User: The target is the Co2+/Mg2+ efflux protein ApaG from a Flavobacteriales bacterium.

Target sequence: MESLTTEGVEVTVKNNFEEELSDPTKPEFIFSYQISIKNDNNYPIQLLSRKWFVFDSKGDHYEVEGNGVIGKQPKLNPENSHKYESGTSLTSPIGRMRGYYIMENMISKEKFKVYIPEFDLIAPFVLN

Starting nanobody, numbered sequentially like the target: EVQLVESGGGLVQAGGSLRLSCVASGITRKLLQVAWYRQPPGNERDWVATISILSFNYADSVKGRFTVSRDNAKNTLYLQMNSLEPEDTATYYCWDERRNIWGQGTLVTVSS

A model of the two together, with the target as the first chain:
Amino acid sequence: MESLTTEGVEVTVKNNFEEELSDPTKPEFIFSYQISIKNDNNYPIQLLSRKWFVFDSKGDHYEVEGNGVIGKQPKLNPENSHKYESGTSLTSPIGRMRGYYIMENMISKEKFKVYIPEFDLIAPFVLN
Amino acid sequence: EVQLVESGGGLVQAGGSLRLSCVASGITRKLLQVAWYRQPPGNERDWVATISILSFNYADSVKGRFTVSRDNAKNTLYLQMNSLEPEDTATYYCWDERRNIWGQGTLVTVSS
């Protein structure tokens, strides 16, 4: 579990290797990740977009970006949290992800980046 | 090139049911994050439901009436729509989060 706070917004990430969905012979290694976003500011914010950088140890790195998360642009009042789950696939059992959200301060209308903590994607069998 | 194709739309009476399909072509790997959206005539696209790796999420307006599922062997996502109402009339789209691609849409018309 990794955590990082940017401008009063705490992002926490936990990930898992999804062995039952993976197939090393293709190859396809699937990981899920669960994200919690907490607003510790005294003003409401809205998540507008996200950008991910995905590093695959056997492949090229790639980027994923778009509006919202899981079809939503959640609004977070002070002290509220938003949780969601997503996933990615790698062509190797080892990789890494990092990224950021673009948030909006709903009072000032200023946009700002909130960083997602970097986390490793490691299939358990690699550690043996 | 990866494409998403929706099908199964049509005209149905209020209270009826319809099942939509979203088939990925040009892909040999599983769809991971896919969402259904709908666009009512003259309005913006609204989120309907999302299938992620381990969970299903629904808009409040469709909870208990709509069910999403997937068939990984066929790279197909389904949207089962029950107890349809005239306000469910829209063009329904599927969206692949990872690739940021949309299907062409399938029209659902619910008559009173």
């Amino acid at each position: 579990m990794e955590s990082l706070t940017t401008e009063g917004v705490e992002v926490t990430v936990k990930n898992n290797f999804e062995e039952e969905l993976s197939d090393p012979t293709k190859p396809e290694f699937i990981f899920s990740y669960q994200i919690s976003i907490k607003n510790d500011n005294n003003y409401p914010i809205q998540l507008l977009s996200r950008k991910w950088f995905v590093f695959d140890s056997k492949g090229d790195h790639y980027e994923v970006e778009g509006n919202g998360v899981i079809g939503k642009q959640p609004k977070l009042n002070p002290e509220n949290s938003h949780k969601y789950e997503s996933g990615t696939s790698l062509t190797s059992p080892i990789g890494r992800m990092r990224g950021y959200y673009i948030m909006e301060n709903m009072i000032s209308k200023e946009k700002f980046k909130v960083y997602i903590p970097e986390f490793d994607l490691i299939a358990p069998f690699v550690l043996n | 090139e990866v494409q998403l194709v929706e099908s199964g739309g049509g005209l149905v009476q209020a209270g009826g049911s319809l099942r939509l399909s979203c088939v990925a072509s040009g892909i040999t790997r599983k769809l991971l994050q896919v969402a259904w959206y709908r666009q009512p005539p003259g309005n913006e696209r609204d989120w309907v439901a999302t299938i992620s790796i381990l969970s299903f999420n629904y808009a409040d307006s469709v909870k208990g009436r709509f069910t999403v599922s997937r068939d990984n062997a066929k790279n197909t996502l389904y949207l089962q729509m029950n107890s349809l109402e005239p306000e469910d009339t829209a063009t329904y789209y599927c969206w692949d989060e990872r690739r940021n691609i949309w299907g062409q849409g399938t029209l659902v018309t619910v008559s009173s």

Expert: All structures and outcomes here come from computation rather than experiment.

User: Does Q33F weaken or strengthen the binder's association with the target?

Expert: It weakens the predicted association. Binder Q33 rests against target S86 and hydrogen-bonds to it. Phenylalanine cannot form that bond, but this variant has no reliable modelled placement, so the cause is uncertain.

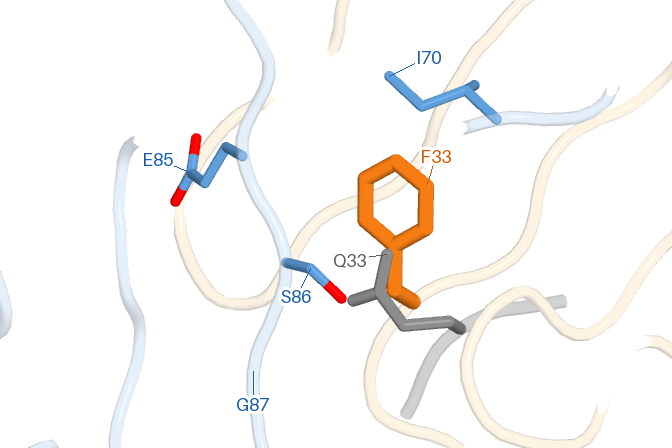
Q33F, with the old side chain gray, the new one orange, and target I70, E85, S86 and G87 blue. The close-ups each come from a single predicted structure, whose polar contacts are dashed; only those that persist from model to model count as bonds in the text.

User: Give me a call on L32A: keep, cut, or indifferent?

Expert: Cut; predicted binding worsens sharply. Binder L32, in CDR1, nestles against the target's strand residues I30, T88 and S89. With alanine the binder cannot be placed confidently, perhaps because a methyl group cannot cover that patch.

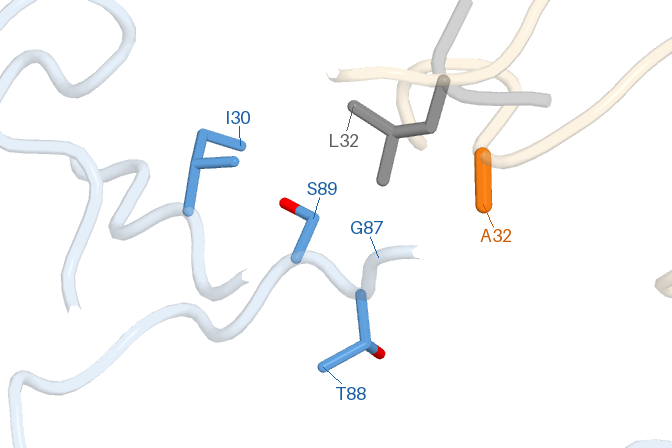
L32A beside target I30, T88 and S89.

User: Does the S52R variant hold on to the target more tightly?

Expert: Seemingly not; its modelled grip loosens. Binder S52, in CDR2, only grazes target E85. Arginine could complement that charge, but the binder's placement becomes uncertain, possibly for lack of room.

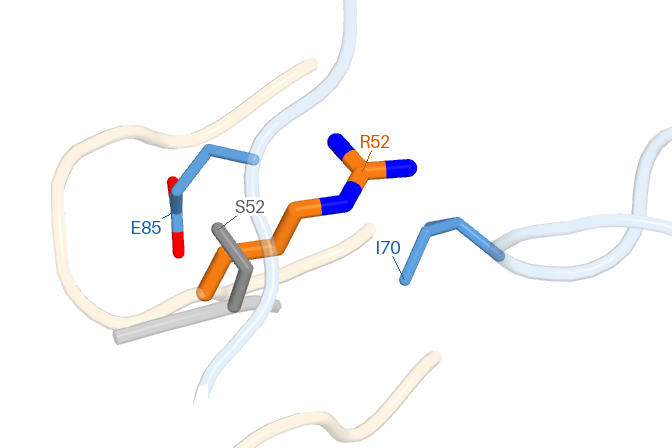
S52R near target I70 and E85.

User: Does N100Q hurt binding?

Expert: No, it is predicted to help, and this becomes the working design. In CDR3, binder N100 brushes target E65, while the longer glutamine also brushes V64. Binder E97 stops leaning on target R50. These small changes do not clearly explain the gain.

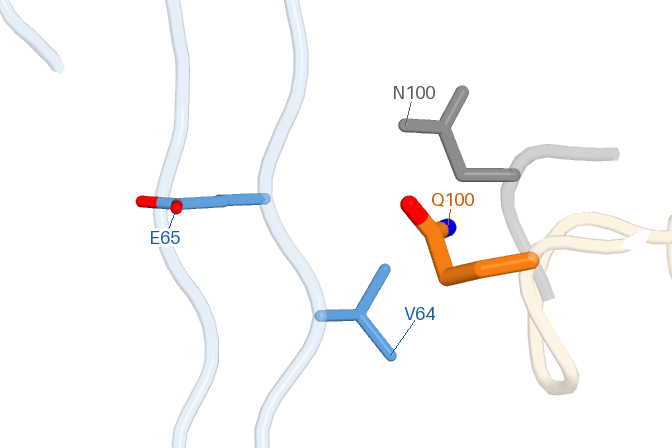
N100Q beside target V64 and E65.

User: Does L54Y weaken or strengthen the association?

Expert: It strengthens it in the predictions and is carried forward. Binder L54 lies against target S32 and E85. Tyrosine gives up S32, keeps the packing and backbone hydrogen bond with E85, and reaches target E18, touching and hydrogen-bonding to it. Its hydroxyl plausibly suits this acidic patch, although binder I53 loses contact with target I30.

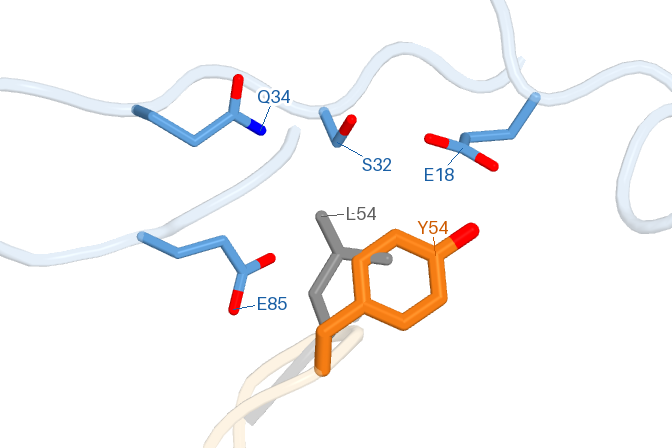
L54Y among target E18, S32 and E85.

User: Your call on R98N: keep, cut, or indifferent?

Expert: Keep; computed binding improves. Binder R98 leans on and hydrogen-bonds to target Y62, whereas asparagine bonds to the backbone of target G87. A short amide may fit this strand better. Elsewhere, binder Q33 gains packing against target S86, while binder S52 loses its bond to target E85.

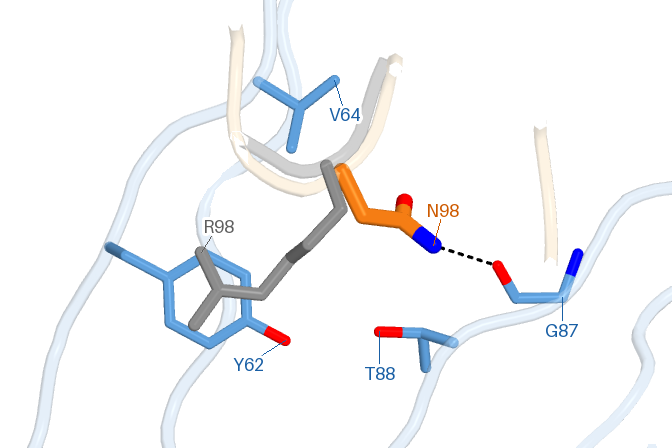
R98N near target Y62 and G87.

User: Does the S55G variant hold on more tightly?

Expert: Seemingly not; its predicted grip loosens greatly. Binder S55 hydrogen-bonds to target E85 through backbone and side chain, while glycine makes no lasting contact. Binder I53 also loses its backbone bond to E85, suggesting that glycine unsettles this stretch of CDR2.

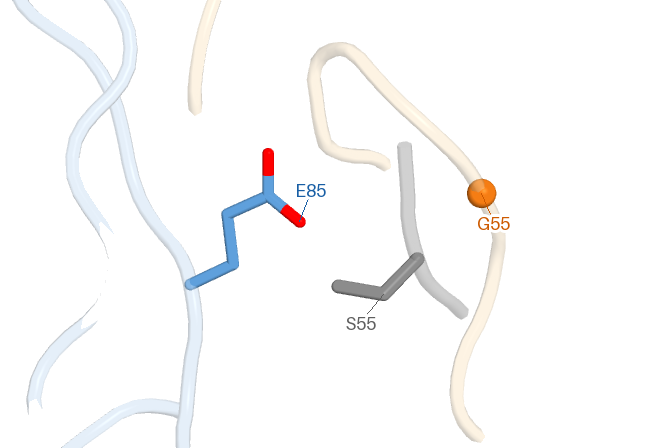
S55G beside target E85.

User: Does S55Y hurt binding?

Expert: Yes, it badly hurts predicted binding. Tyrosine lies against target E85 without serine's hydrogen bonds, and binder W47 and N57 come away from target I70. The position probably needs its hydroxyl close to the backbone.

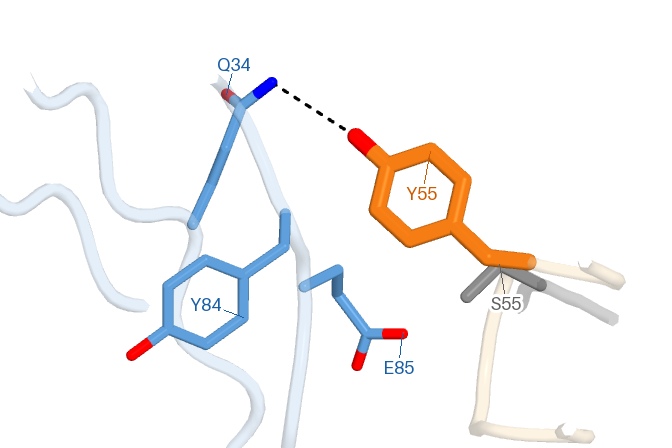
S55Y near target Q34, Y84 and E85.

User: Does N57R weaken or strengthen the association?

Expert: It greatly weakens the modelled association. Binder N57 sits against target I70, but arginine finds no steady partner. Binder W47 also loses I70, though binder E97 picks it up. A long, charged side chain may be a poor match for this hydrophobic spot.

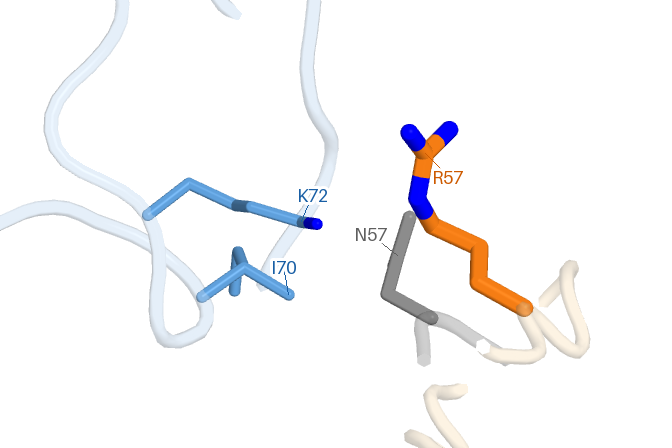
N57R near target I70 and K72.

User: Keep, cut, or indifferent on R29V?

Expert: Cut; expected binding falls steeply. Binder R29 contacts target E28 and hydrogen-bonds to the backbone of target P27. Valine retains only the E28 contact, so the loss of reach and polarity may be the cost.

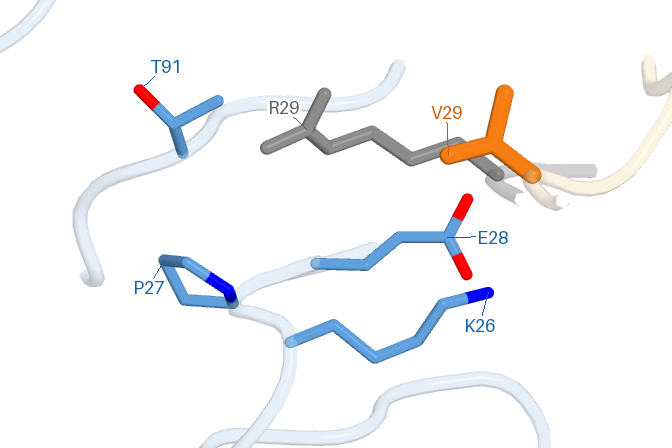
R29V beside target P27 and E28.

User: Does Q33V+S55T+F56T+N57H hold on more tightly?

Expert: Seemingly yes, by prediction, and it becomes the working design. Valine gives up binder Q33's hydrogen bonds to target S86 and G87, merely skimming them and I70. Binder T55 preserves the bonds to target E85, binder H57 still meets target I70, and position 56 has no steady contact before or after. Binder S52 regains its bond to E85. No single mutation can take the credit.

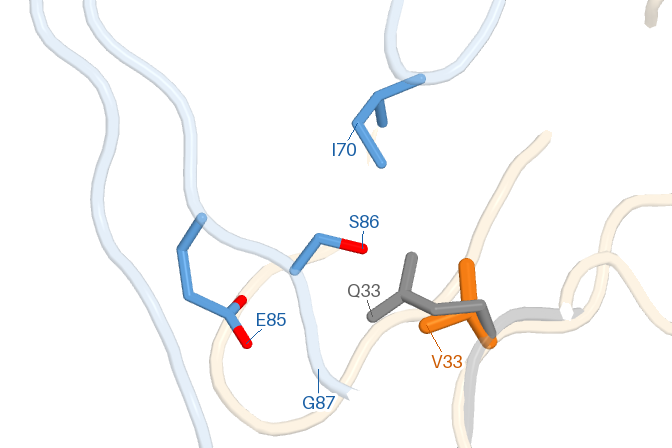
Q33V among target I70, S86 and G87.

User: Does Y58E hurt binding?

Expert: No, computed binding is essentially unchanged, so the working design keeps Y58. Either side chain only grazes target K72, probably too loosely for the added negative charge to matter.

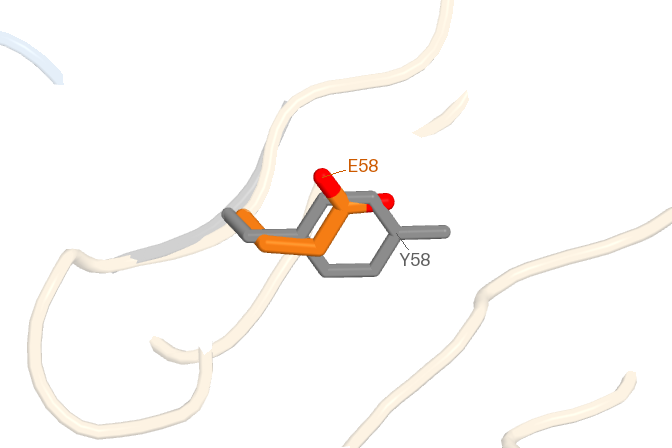
Y58E, with no target residue close enough to draw.

User: Does R29M+L32A+Y54R+E97Q weaken or strengthen the association?

Expert: It severely weakens the predicted association, leaving no trustworthy placement. In the working design, binder R29 touches target E28, binder L32 covers the patch around target I30, binder Y54 bonds to target E18, and binder E97 forms a salt bridge with target R50. L32A is a likely contributor, since it is damaging alone.

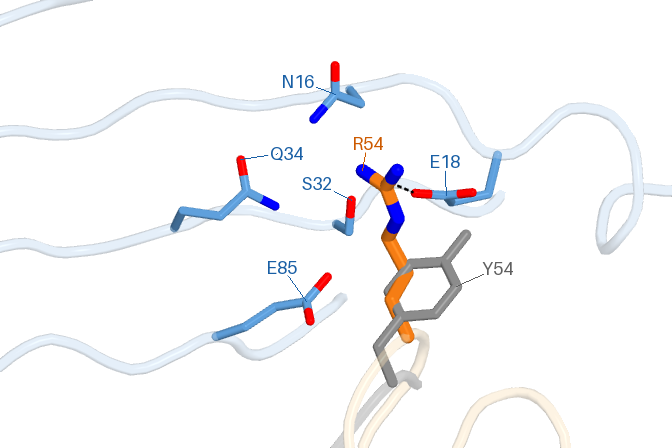
Y54R near target E18, S32 and E85.

User: Give me a call on N98V: keep, cut, or indifferent?

Expert: Cut; modelled binding worsens. Valine trades asparagine's hydrogen bond to the target G87 backbone for packing against target I30, G87, T88 and S89. The binder shifts, and its T28 and K30 lose bonds to target K26 and L21, respectively. The amide may help hold it in register.

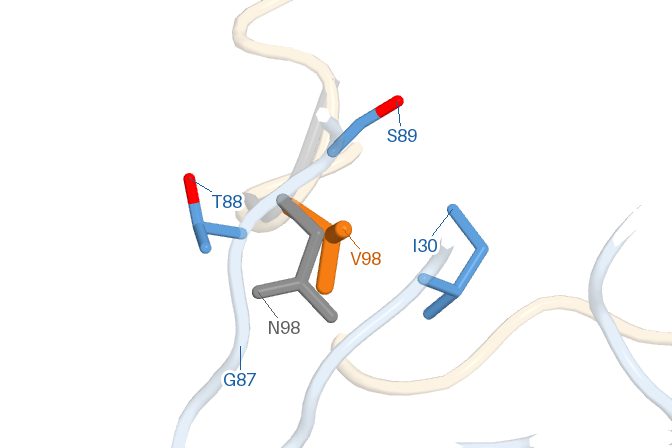
N98V near target I30, G87, T88 and S89, with the old binder laid onto the new pose.

User: Does R29H+L32T+I53V+Q100H hold on more tightly?

Expert: Seemingly not; its computed grip is far looser. Yet the mutated positions keep their partners, and binder H29, V53 and H100 add contacts with target P27, E18 and E65, respectively. Binder T28 loses its backbone bond to target K26, and binder K30 its salt bridge with target E28. Those losses, or the smaller, more polar residue at 32, may matter, but the contacts do not fully explain the drop.

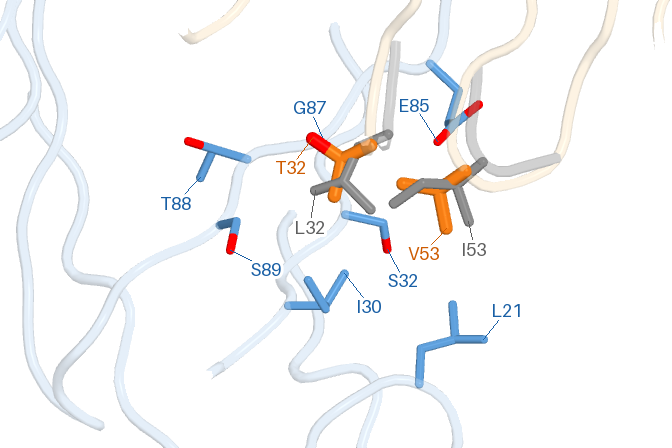
I53V+L32T near target I30, S32, E85 and T88.

User: Does S52Y+T55R+H57M+N98F hurt binding?

Expert: Yes, predicted binding suffers heavily. At target E85, the hydrogen bonds from binder S52 and T55 give way to tyrosine packing and an arginine salt bridge. Binder M57 loses target I70. Binder F98 drops the bond to target G87, instead meeting target W52, V64 and T88 and making a backbone bond with target R50. The binder shifts, perhaps to accommodate the combined bulk.

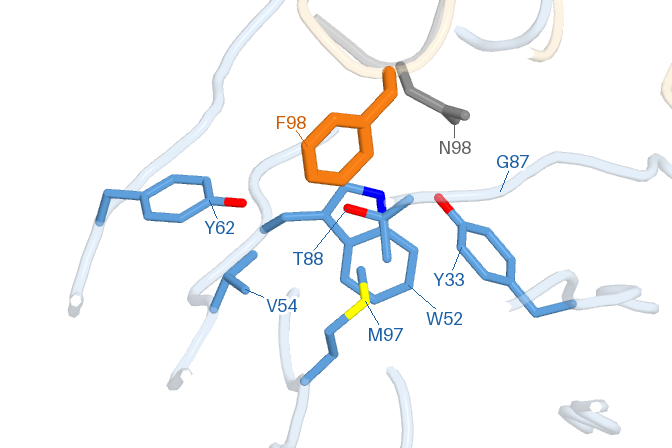
N98F near target W52, G87 and T88, with the old binder laid onto the new pose.

User: Does L32R+T50V+Y58I+Q100L weaken or strengthen the association?

Expert: It weakens it greatly in the predictions, with no dependable placement. Beforehand, binder L32 covers target I30, T88 and S89, binder T50 meets target I70, and binder Y58 skims target K72. Binder Q100 touches target V64 and bonds to the backbone of target E65. Putting a charge in leucine's place is a plausible cause, though not an isolated one.

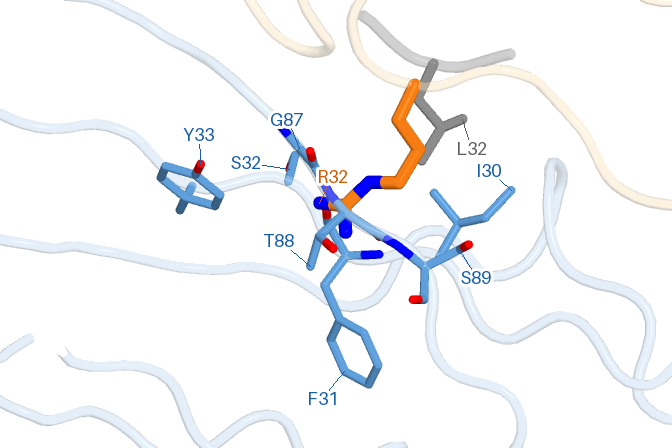
L32R near target I30, T88 and S89, with the variant laid onto the earlier design's pose.

User: Which design comes out best overall?

Expert: The one carrying Q33V+L54Y+S55T+F56T+N57H+R98N+N100Q. It is predicted to bind far better than the starting nanobody, with a confidently modelled interface.

Final sequence: EVQLVESGGGLVQAGGSLRLSCVASGITRKLLVVAWYRQPPGNERDWVATISIYTTHYADSVKGRFTVSRDNAKNTLYLQMNSLEPEDTATYYCWDENRQIWGQGTLVTVSS

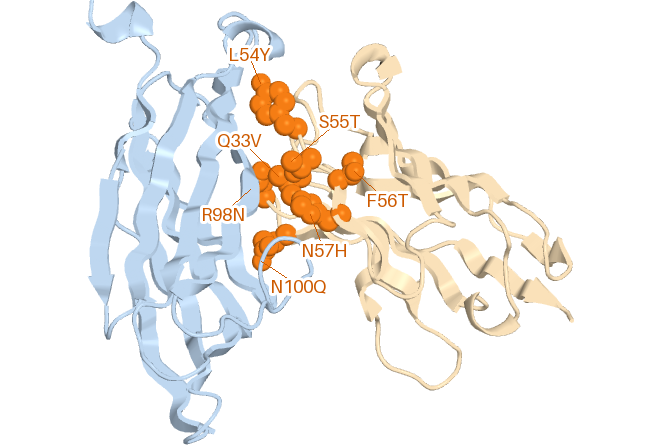
The final complex, with the target pale blue, the binder pale orange, and side chains that differ from the start as orange spheres.

User: What does this target want from a binder?

Expert: In CDR1, the predictions favor leucine at 32 against target I30, T88 and S89, with the binder's long, basic R29 and K30 around target E28.

In CDR2, they favor backbone bonds from positions 53 to 55 to target E85, supported by small hydroxyl side chains at 52 and 55, and tyrosine at 54 reaching target E18. Binder T50 and H57 cover target I70, while the binder's framework W47 meets target G71 and K72.

In CDR3, they favor an acid at 97 facing target R50, a short amide at 98 for the target G87 backbone, and glutamine at 100 beside target V64 and E65.

They disfavor shrinking 32, valine at 29 or 98, phenylalanine at 33, arginine at 52 or 57, and glycine or tyrosine at 55. Extra packing or an opposite charge nearby does not by itself improve predicted binding.